# Editing a nanobody against a tRNA methyltransferase

The target is a tRNA (adenine(22)-N(1))-methyltransferase from Clostridiaceae: MILSERLKHIVSMIPNCKCIADIGTDHGYIPIYAVLNGISERAIATDINKGPIDAAIKNFKKYRVIDKIEARIGDGLKPLKIGEADVSVIAGMGGNLIGNILNENIELARSFKCILLQPMQYPEVLRKYLVENNFSIIDEDIVKDENKYYHILKVSNNRMQPFEKEVYYYTGKILIEKKHPLIEEYISDKINVLEEILSSIPTENPRHYEVEKLLNEFKEVKECL

The starting binder is a nanobody: QVQLVESGGGLVQAGGSLRLSCTASGRYIGFVGMAWFRQAPGKEREFLATVFMDSGATYYMDSVKGRFTISRDKGKNTVYLQMDSLKPEDTAVYYCTAEISFFNDDVYWGQGTQVTVSS

Predicted starting complex, target first:
Amino acid sequence: MILSERLKHIVSMIPNCKCIADIGTDHGYIPIYAVLNGISERAIATDINKGPIDAAIKNFKKYRVIDKIEARIGDGLKPLKIGEADVSVIAGMGGNLIGNILNENIELARSFKCILLQPMQYPEVLRKYLVENNFSIIDEDIVKDENKYYHILKVSNNRMQPFEKEVYYYTGKILIEKKHPLIEEYISDKINVLEEILSSIPTENPRHYEVEKLLNEFKEVKECL
Amino acid sequence: QVQLVESGGGLVQAGGSLRLSCTASGRYIGFVGMAWFRQAPGKEREFLATVFMDSGATYYMDSVKGRFTISRDKGKNTVYLQMDSLKPEDTAVYYCTAEISFFNDDVYWGQGTQVTVSS
Repeated sequence: MILSERLKHIVSMIPNCKCIADIGTDHGYIPIYAVLNGISERAIATDINKGPIDAAIKNFKKYRVIDKIEARIGDGLKPLKIGEADVSVIAGMGGNLIGNILNENIELARSFKCILLQPMQYPEVLRKYLVENNFSIIDEDIVKDENKYYHILKVSNNRMQPFEKEVYYYTGKILIEKKHPLIEEYISDKINVLEEILSSIPTENPRHYEVEKLLNEFKEVKECL
Repeated sequence: QVQLVESGGGLVQAGGSLRLSCTASGRYIGFVGMAWFRQAPGKEREFLATVFMDSGATYYMDSVKGRFTISRDKGKNTVYLQMDSLKPEDTAVYYCTAEISFFNDDVYWGQGTQVTVSS
């Protein structure tokens, strides 16, 4: 079984546990990997659509883990009950959708030992949601795959303080503190994008001020790397 | 998919007041900014006011400054427009807008709510 760079980095952050839940499963690869490598004893794979579930079941049989991994059709966290899984993985979705999935079943979301989150876009929306709703971001990673950057967040059911700078919602404060090998490149790419956006906004438009403020925070962070 | 639903429009006499609201529904959370526009019959859409959801900073066009007040409830993804001292020239369809991220120009638009100010 060959994992993409994105999936490799997600599975590397999964702590040992009894049961992992893979929400919106990608062919069942994350739960298969976790069970085969002894990271998790059992797993639950969910997806809202039957097609992805059928593909996952086919792979569970192929890798001889069908007795350890249960597949369920359902929306977000709804097919789960409190106490069934220790760790949840929610990956391959927009950050705004991930936040909505957590919020729609908040008691269940708080019941996990930790949650691994991988937004395909809008990581800042997801980070703001987490901080505002009494989740704590306890570790982060960033991976470059096919010339796109993907943020990975490890979260727990604990409170944390809001970030002191808006830019940290976009970059991840942990990634900066770690001096992650990709963080300077990521920040430089975002600066270039914001400069292009700013040049297209008339000065009298209030959006110009907000974009300029964020751009300056990105530049400040880059200077301190 | 995000849907913006405006409410609070209607018929009011000149000098009167209305309060518009707009709530985001669907499976998204959080916006960087929300704003109000209007369009009178036969005219271009006109920007009125904006509020930035995190900072709370507001901005108004001169035509409505002092008469209209924009506010937000960040937790509900809701924006309000309090319209006071209404004039017949304020008659228009009022639209709310929302923007998810500074990194693209995608702006969500509501279907609009009619405001009619009689003389």

The site is largely helical. The binder's CDR1 lies near the target's Asn96 and Asn100, CDR2 covers Pro206, and CDR3 reaches from Tyr122 and Glu124 to the helices bearing Leu194 and Leu214. Residues are numbered sequentially along each chain, not by an antibody scheme.

All structures and binding outcomes here are computed rather than measured. Each candidate is built from, and compared with, the incumbent, the best design so far.

## 1. R27T/I29K/T50V/S101M

The binder's Arg27 forms salt bridges with the target's Asp75 and Glu104, and Ile29 rests against its Asn96, Gly99, Asn100 and Tyr129. Thr50 meets the target's Pro206, while Ser101 touches its Tyr122 and hydrogen-bonds to Glu124. Say we make all four edits. Is the prediction a gain, a loss or no real change in binding?

A loss. The candidate cannot be placed reliably on the target, so its contacts are unknown and no single edit can be blamed. The starting design remains the incumbent.

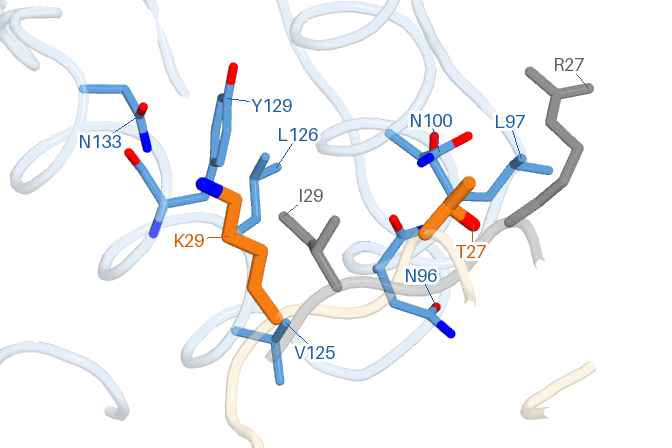
I29K and R27T, laid onto the earlier pose near the target's Asn96, Asn100 and Tyr129, with old side chains gray, new ones orange and target residues blue. Here and below, any dashes link polar atoms that lie close in one sampled model; the text follows the consensus of the predictions, so the two can differ.

## 2. F103L

The binder's Phe103 sits among the target's Tyr170, Lys190, Val193, Leu194 and Phe218. Is the F103L candidate a weaker or stronger partner?

Stronger, by prediction, and it becomes the incumbent. Leu103 keeps Tyr170, Lys190 and Leu194 but gives up Val193 and Phe218. A smaller hydrophobic side chain may let the loop settle more comfortably, and the binder's Ser101 does draw closer to the target's Glu124.

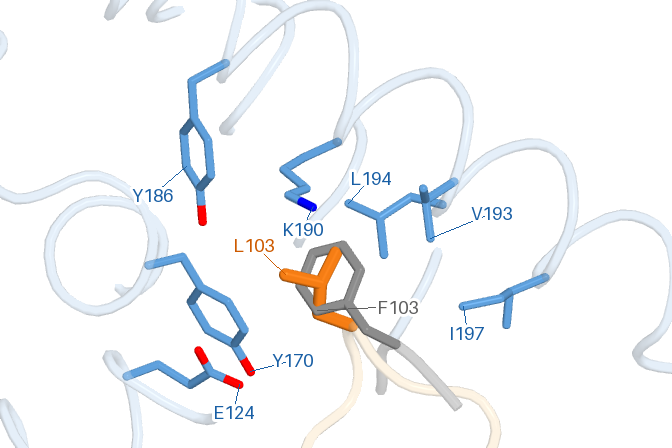
F103L beside the target's Tyr170, Lys190, Val193 and Leu194.

## 3. Y28T/F52M/F102L/D105L

In the incumbent, Tyr28 grazes the target's Asn96 and Asn100, and Phe52 lies against its Pro206 and Glu210. Phe102 meets the target's Glu210 and Val211, and Asp105 only brushes its Ile197 and Arg207. Are these edits predicted to strengthen or weaken binding?

To strengthen it greatly, and all four carry forward. Met52 adds the target's Arg207, Leu102 adds Leu214, and Leu105 settles against Ile197, while Thr28 stays peripheral. The binder's Ala57 also reaches the target's Pro206, though Asp54 loses a salt bridge to the target's Lys128. Flexible aliphatic side chains may fit this surface better than rings, but the credit cannot be divided among the edits.

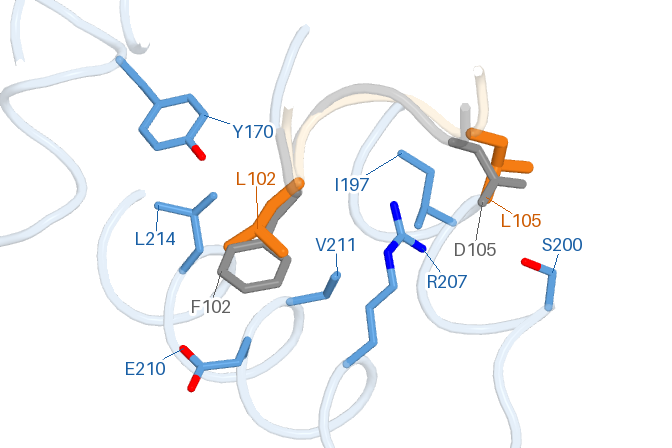
F102L and D105L near the target's Ile197, Glu210, Val211 and Leu214.

## 4. I29L

The binder's Ile29 nestles against the target's Asn96, Gly99, Asn100, Val125 and Tyr129. Say we swap in leucine. Should we expect a gain, a loss or no real change?

A predicted gain, giving a new incumbent. Leu29 touches the same residues, so the contacts alone do not explain it. Moving the branch one carbon farther from the backbone may suit the shallow surface over the target's Gly99.

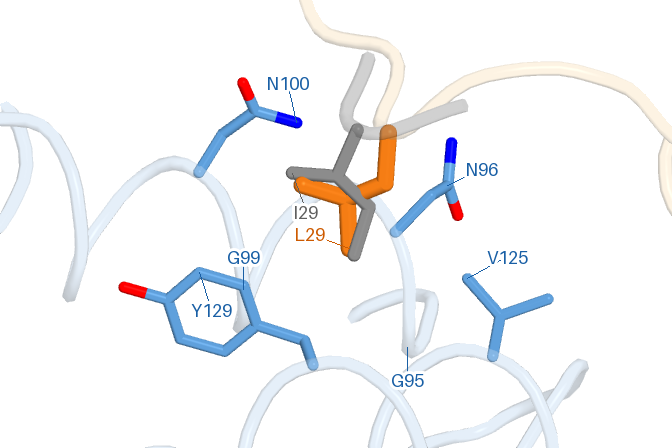
I29L among the target's Asn96, Gly99, Asn100, Val125 and Tyr129.

## 5. R27Q

The binder's Arg27 pairs with the target's Asp75 and Glu104 and lies along Leu97 and Asn100, but it is also near the positively charged Lys78. Does R27Q make a weaker or stronger partner?

Apparently neither, in the model, so the incumbent stays. Gln27 merely skims the target's Asn96 and Asn100, and the binder's Leu29 slips off Gly99 and Asn100. The salt bridges seem to be worth little overall, perhaps because water competes for them and Lys78 repels the arginine.

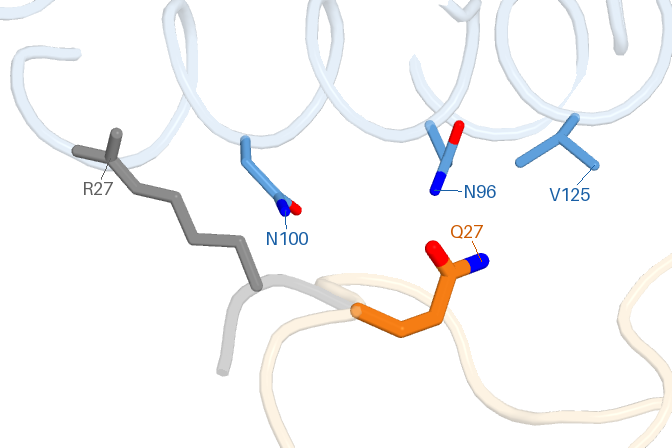
R27Q near the target's Asn96, Asn100 and Val125, with the old binder laid onto the new pose.

## 6. S101L

The binder's Ser101 tucks against the target's Tyr122 and hydrogen-bonds to Glu124. Is S101L predicted to strengthen or weaken binding?

To weaken it sharply, and the edit is dropped. No dependable pose emerges. Leucine lacks the hydroxyl and needs more room, so it probably crowds a carboxylate it cannot satisfy. Methionine may have posed the same problem in the first candidate.

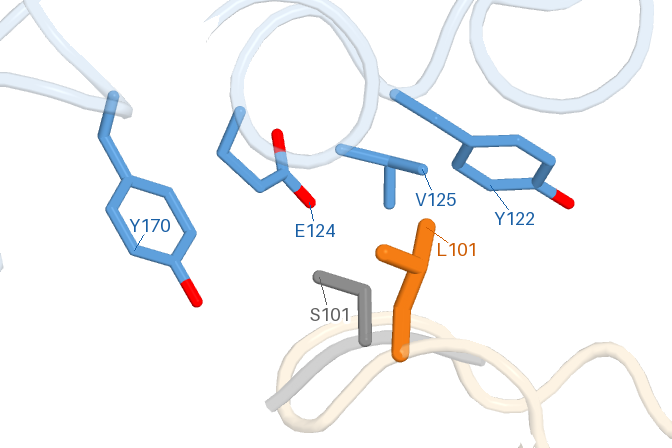
S101L near the target's Tyr122, Glu124 and Val125.

## 7. I100L

The binder's Ile100 leans on the target's Tyr122. Say we put leucine there. Does the model show a gain, a loss or no real change?

No real change, and Ile100 stays. Leu100 keeps Tyr122 and also reaches the target's Asn96. Either isomer seems able to cover the aromatic ring.

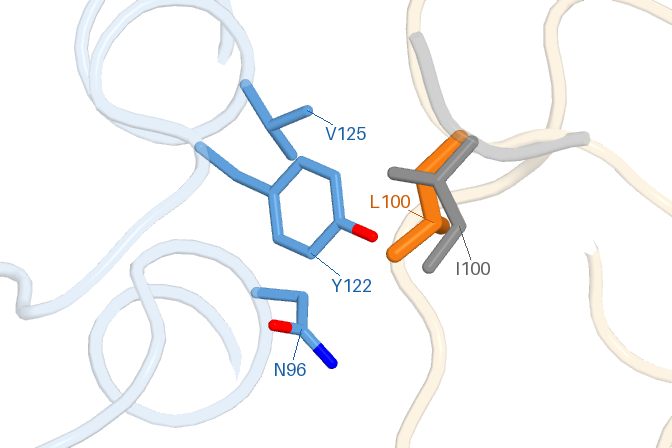
I100L beside the target's Asn96, Tyr122 and Val125.

## 8. L102Y

The binder's Leu102 contacts the target's Glu210, Val211 and Leu214. Is the L102Y candidate a weaker or stronger partner?

Neither, the prediction suggests, and the incumbent holds. Tyr102 trades the target's Leu214 for Arg207 while keeping Glu210 and Val211. The ring probably supplies comparable nonpolar surface, so being aromatic is no clear handicap here.

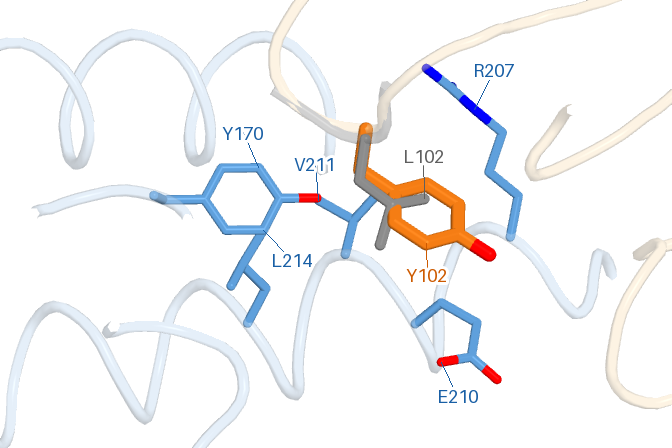
L102Y near the target's Arg207, Glu210, Val211 and Leu214.

## 9. T28V

The binder's Thr28 makes a backbone hydrogen bond with the target's Asn100. Is T28V predicted to strengthen or weaken binding?

Neither; predicted binding stays about the same, and Thr28 is kept. Val28 only grazes the target's Asn96 and Asn100, while the binder's Leu29 gains a backbone hydrogen bond to Asn96. Threonine and valine have similar shapes, and the hydroxyl appears unimportant.

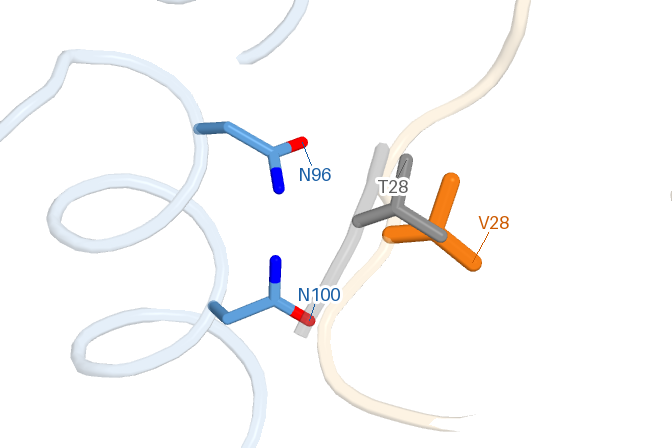
T28V beside the target's Asn96 and Asn100.

## 10. R27I/M52Y/A57G/Y108F

The binder's Arg27 bridges to the target's Asp75 and Glu104. Met52 spans the target's Pro206, Arg207 and Glu210, Ala57 meets Pro206, and Tyr108 brushes Asn96. Say we change all four. Is a gain, a loss or no real change expected?

A large predicted loss, and the candidate is discarded. Ile27 makes only glancing contacts, Tyr52 loses the target's Glu210, and Gly57 hardly reaches Pro206, although Phe108 finds Tyr122. The binder's Leu29 also leaves the target's Asn96, Gly99 and Asn100. Looser packing in both CDR1 and CDR2 is a plausible cause, but no edit is isolated.

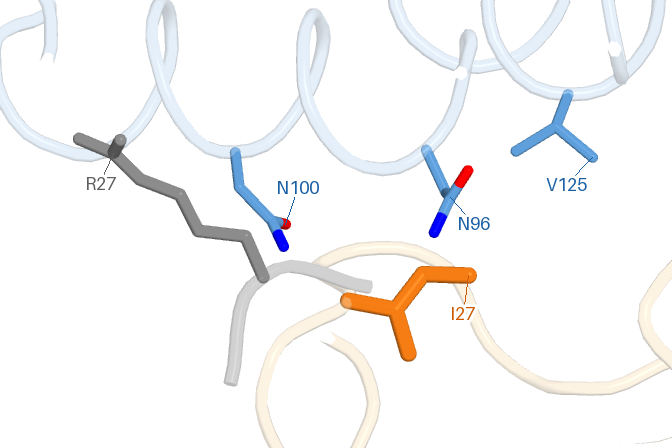
R27I near the target's Asn96, Asn100 and Val125, with the old binder laid onto the new pose.

## 11. L102Q

The binder's Leu102 lies across the target's Glu210, Val211 and Leu214. Does glutamine there make a weaker or stronger partner?

Weaker, according to the model, so leucine remains. Gln102 still touches Val211 and Leu214 and adds hydrogen bonds to the target's Arg207 and Glu210. Those bonds probably fail to repay the cost of stripping water from an amide beside nonpolar residues, which leucine and tyrosine can both cover with hydrocarbon.

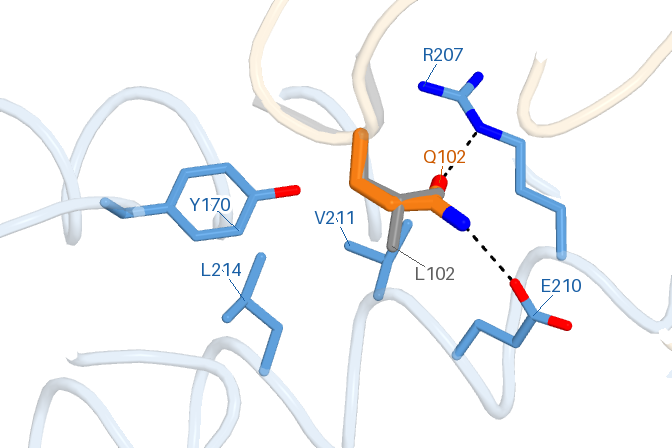
L102Q among the target's Arg207, Glu210, Val211 and Leu214.

## 12. R27I/Y59I/L105S/D106G

The binder's Arg27 pairs with the target's Asp75 and Glu104, and Tyr59 rests on its Glu204 and Asn205. Leu105 meets the target's Ile197, and Asp106 hydrogen-bonds to its Tyr122. Is this combination predicted to strengthen or weaken binding?

To weaken it greatly, leaving the incumbent in place. Ile27 contacts the target's Asn96 and Ile59 adds Pro206, but Ser105 and Gly106 make no lasting contact, and the binder's Leu29 loses the target's Asn100. CDR3 may have lost support while gaining floppiness from glycine. R27I appears in both this candidate and the tenth, but never alone, so its share is unknown.

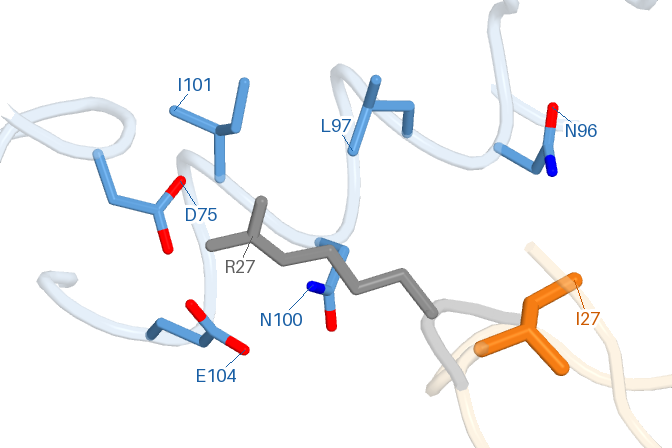
R27I near the target's Asp75, Asn96, Asn100 and Glu104.

## 13. S101P

The binder's Ser101 sits against the target's Tyr122 and offers a hydrogen bond to Glu124. Say we introduce proline. Gain, loss or no real change in predicted binding?

A large loss, and serine stays. The model finds no trustworthy placement. Proline is compact, but it has neither a hydroxyl nor a backbone NH, and it constrains the loop. Together with S101L, this suggests that the position needs hydrogen bonding as well as small size.

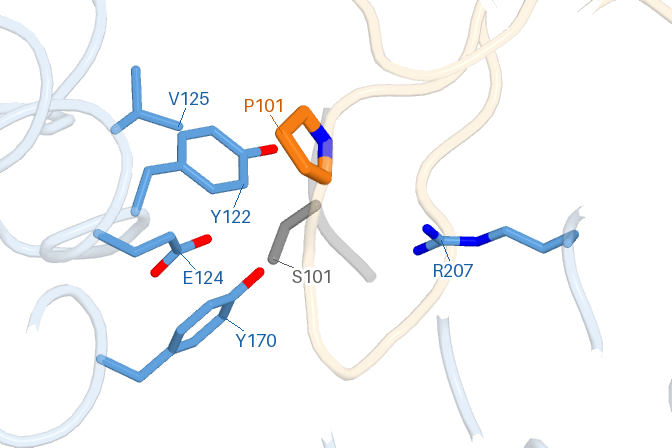
S101P near the target's Tyr122, Glu124 and Arg207.

## 14. Y108W

The binder's Tyr108 only just reaches the target's Asn96. Is the Y108W candidate a weaker or stronger partner?

Apparently neither, as modelled, and the edit is not kept. Trp108 has no persistent contact with the target. The position seems too peripheral for a larger ring to help.

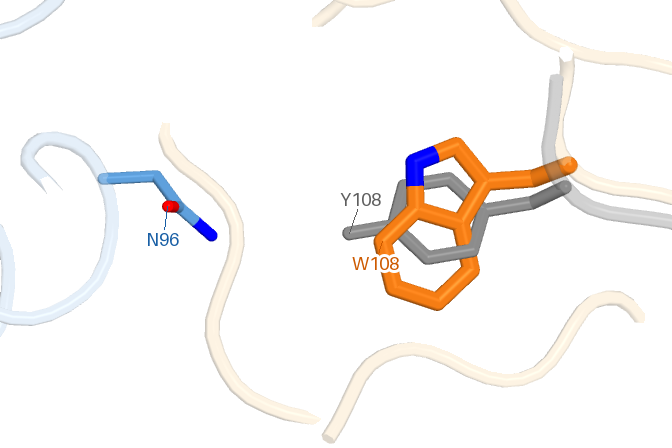
Y108W with the target's Asn96.

## 15. N104T

The binder's Asn104 lies against the target's Tyr122. Is N104T predicted to strengthen or weaken binding?

To strengthen it, and this candidate becomes the incumbent. Thr104 gives up Tyr122 and makes a backbone hydrogen bond with the target's Arg207, as the binder's Ser101 now does too. Ile100 also reaches the target's Asn96. Because the new bonds involve backbone, the branched threonine probably helps by shaping the loop.

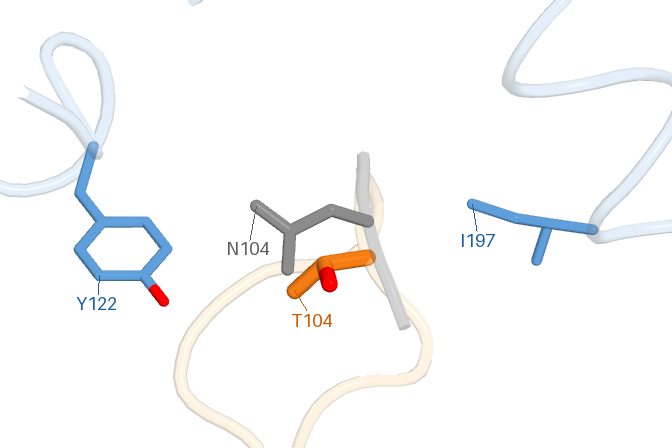
N104T near the target's Tyr122 and Ile197.

## 16. L105N

The binder's Leu105 rests against the target's Ile197. Say we substitute asparagine. Is the prediction a gain, a loss or no real change?

No real change, so Leu105 is retained. Asn105 keeps the Ile197 contact, though the binder's Ser101 loses its backbone bond to the target's Arg207. A neutral side chain of about this size seems sufficient, which argues against crediting the third candidate's gain to leucine's hydrophobicity here.

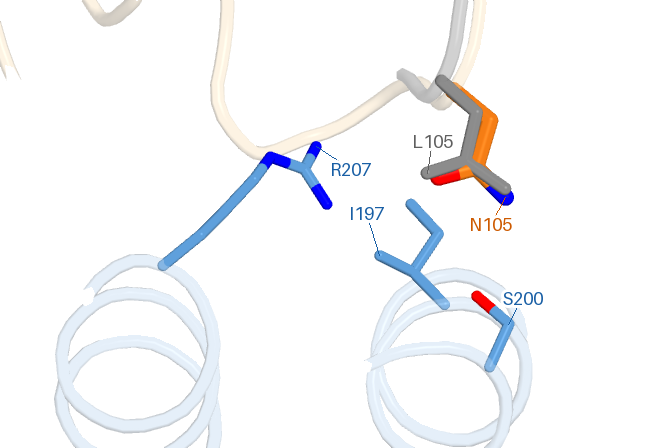
L105N near the target's Ile197, Ser200 and Arg207.

## The final design

The best design is the fifteenth candidate: QVQLVESGGGLVQAGGSLRLSCTASGRTLGFVGMAWFRQAPGKEREFLATVMMDSGATYYMDSVKGRFTISRDKGKNTVYLQMDSLKPEDTAVYYCTAEISLLTLDVYWGQGTQVTVSS

It carries Y28T/I29L/F52M/F102L/F103L/N104T/D105L and is predicted to bind far better than the start, through a confidently modelled interface.

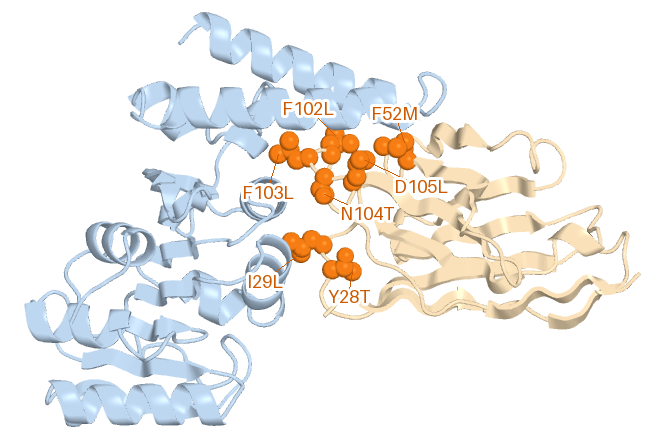
The final complex, with the target pale blue, the binder pale orange and the changed side chains as orange spheres.

## What this target wants

The predictions favor a CDR3 that combines a small polar anchor with moderate hydrophobic bulk. The binder's Ser101, bonded to the target's Glu124, is the most sensitive position tested. Beside it, position 100 takes isoleucine or leucine against the target's Tyr122. Position 102 takes leucine or tyrosine near the target's Val211, and 103 prefers leucine to phenylalanine against its Tyr170, Lys190 and Leu194. Threonine is favored at 104, where the loop's backbone engages the target's Arg207, which also forms a salt bridge with the binder's Glu99.

In CDR1, the predictions favor Leu29 over the target's Gly99 and Tyr129. In CDR2, the binder's Met52, Ala57 and Tyr59 cover the target's surface around Pro206, though none was tested alone. Binder positions 27, 28, 105 and 108 each tolerate the single edit tried.

The predictions argue against leucine or proline at binder position 101, glutamine at 102, and combinations that pull Leu29 from its seat while thinning contacts elsewhere. They also caution against judging by polar bonds alone: losing Arg27's salt bridges makes little predicted difference, while Gln102 adds hydrogen bonds and fares worse.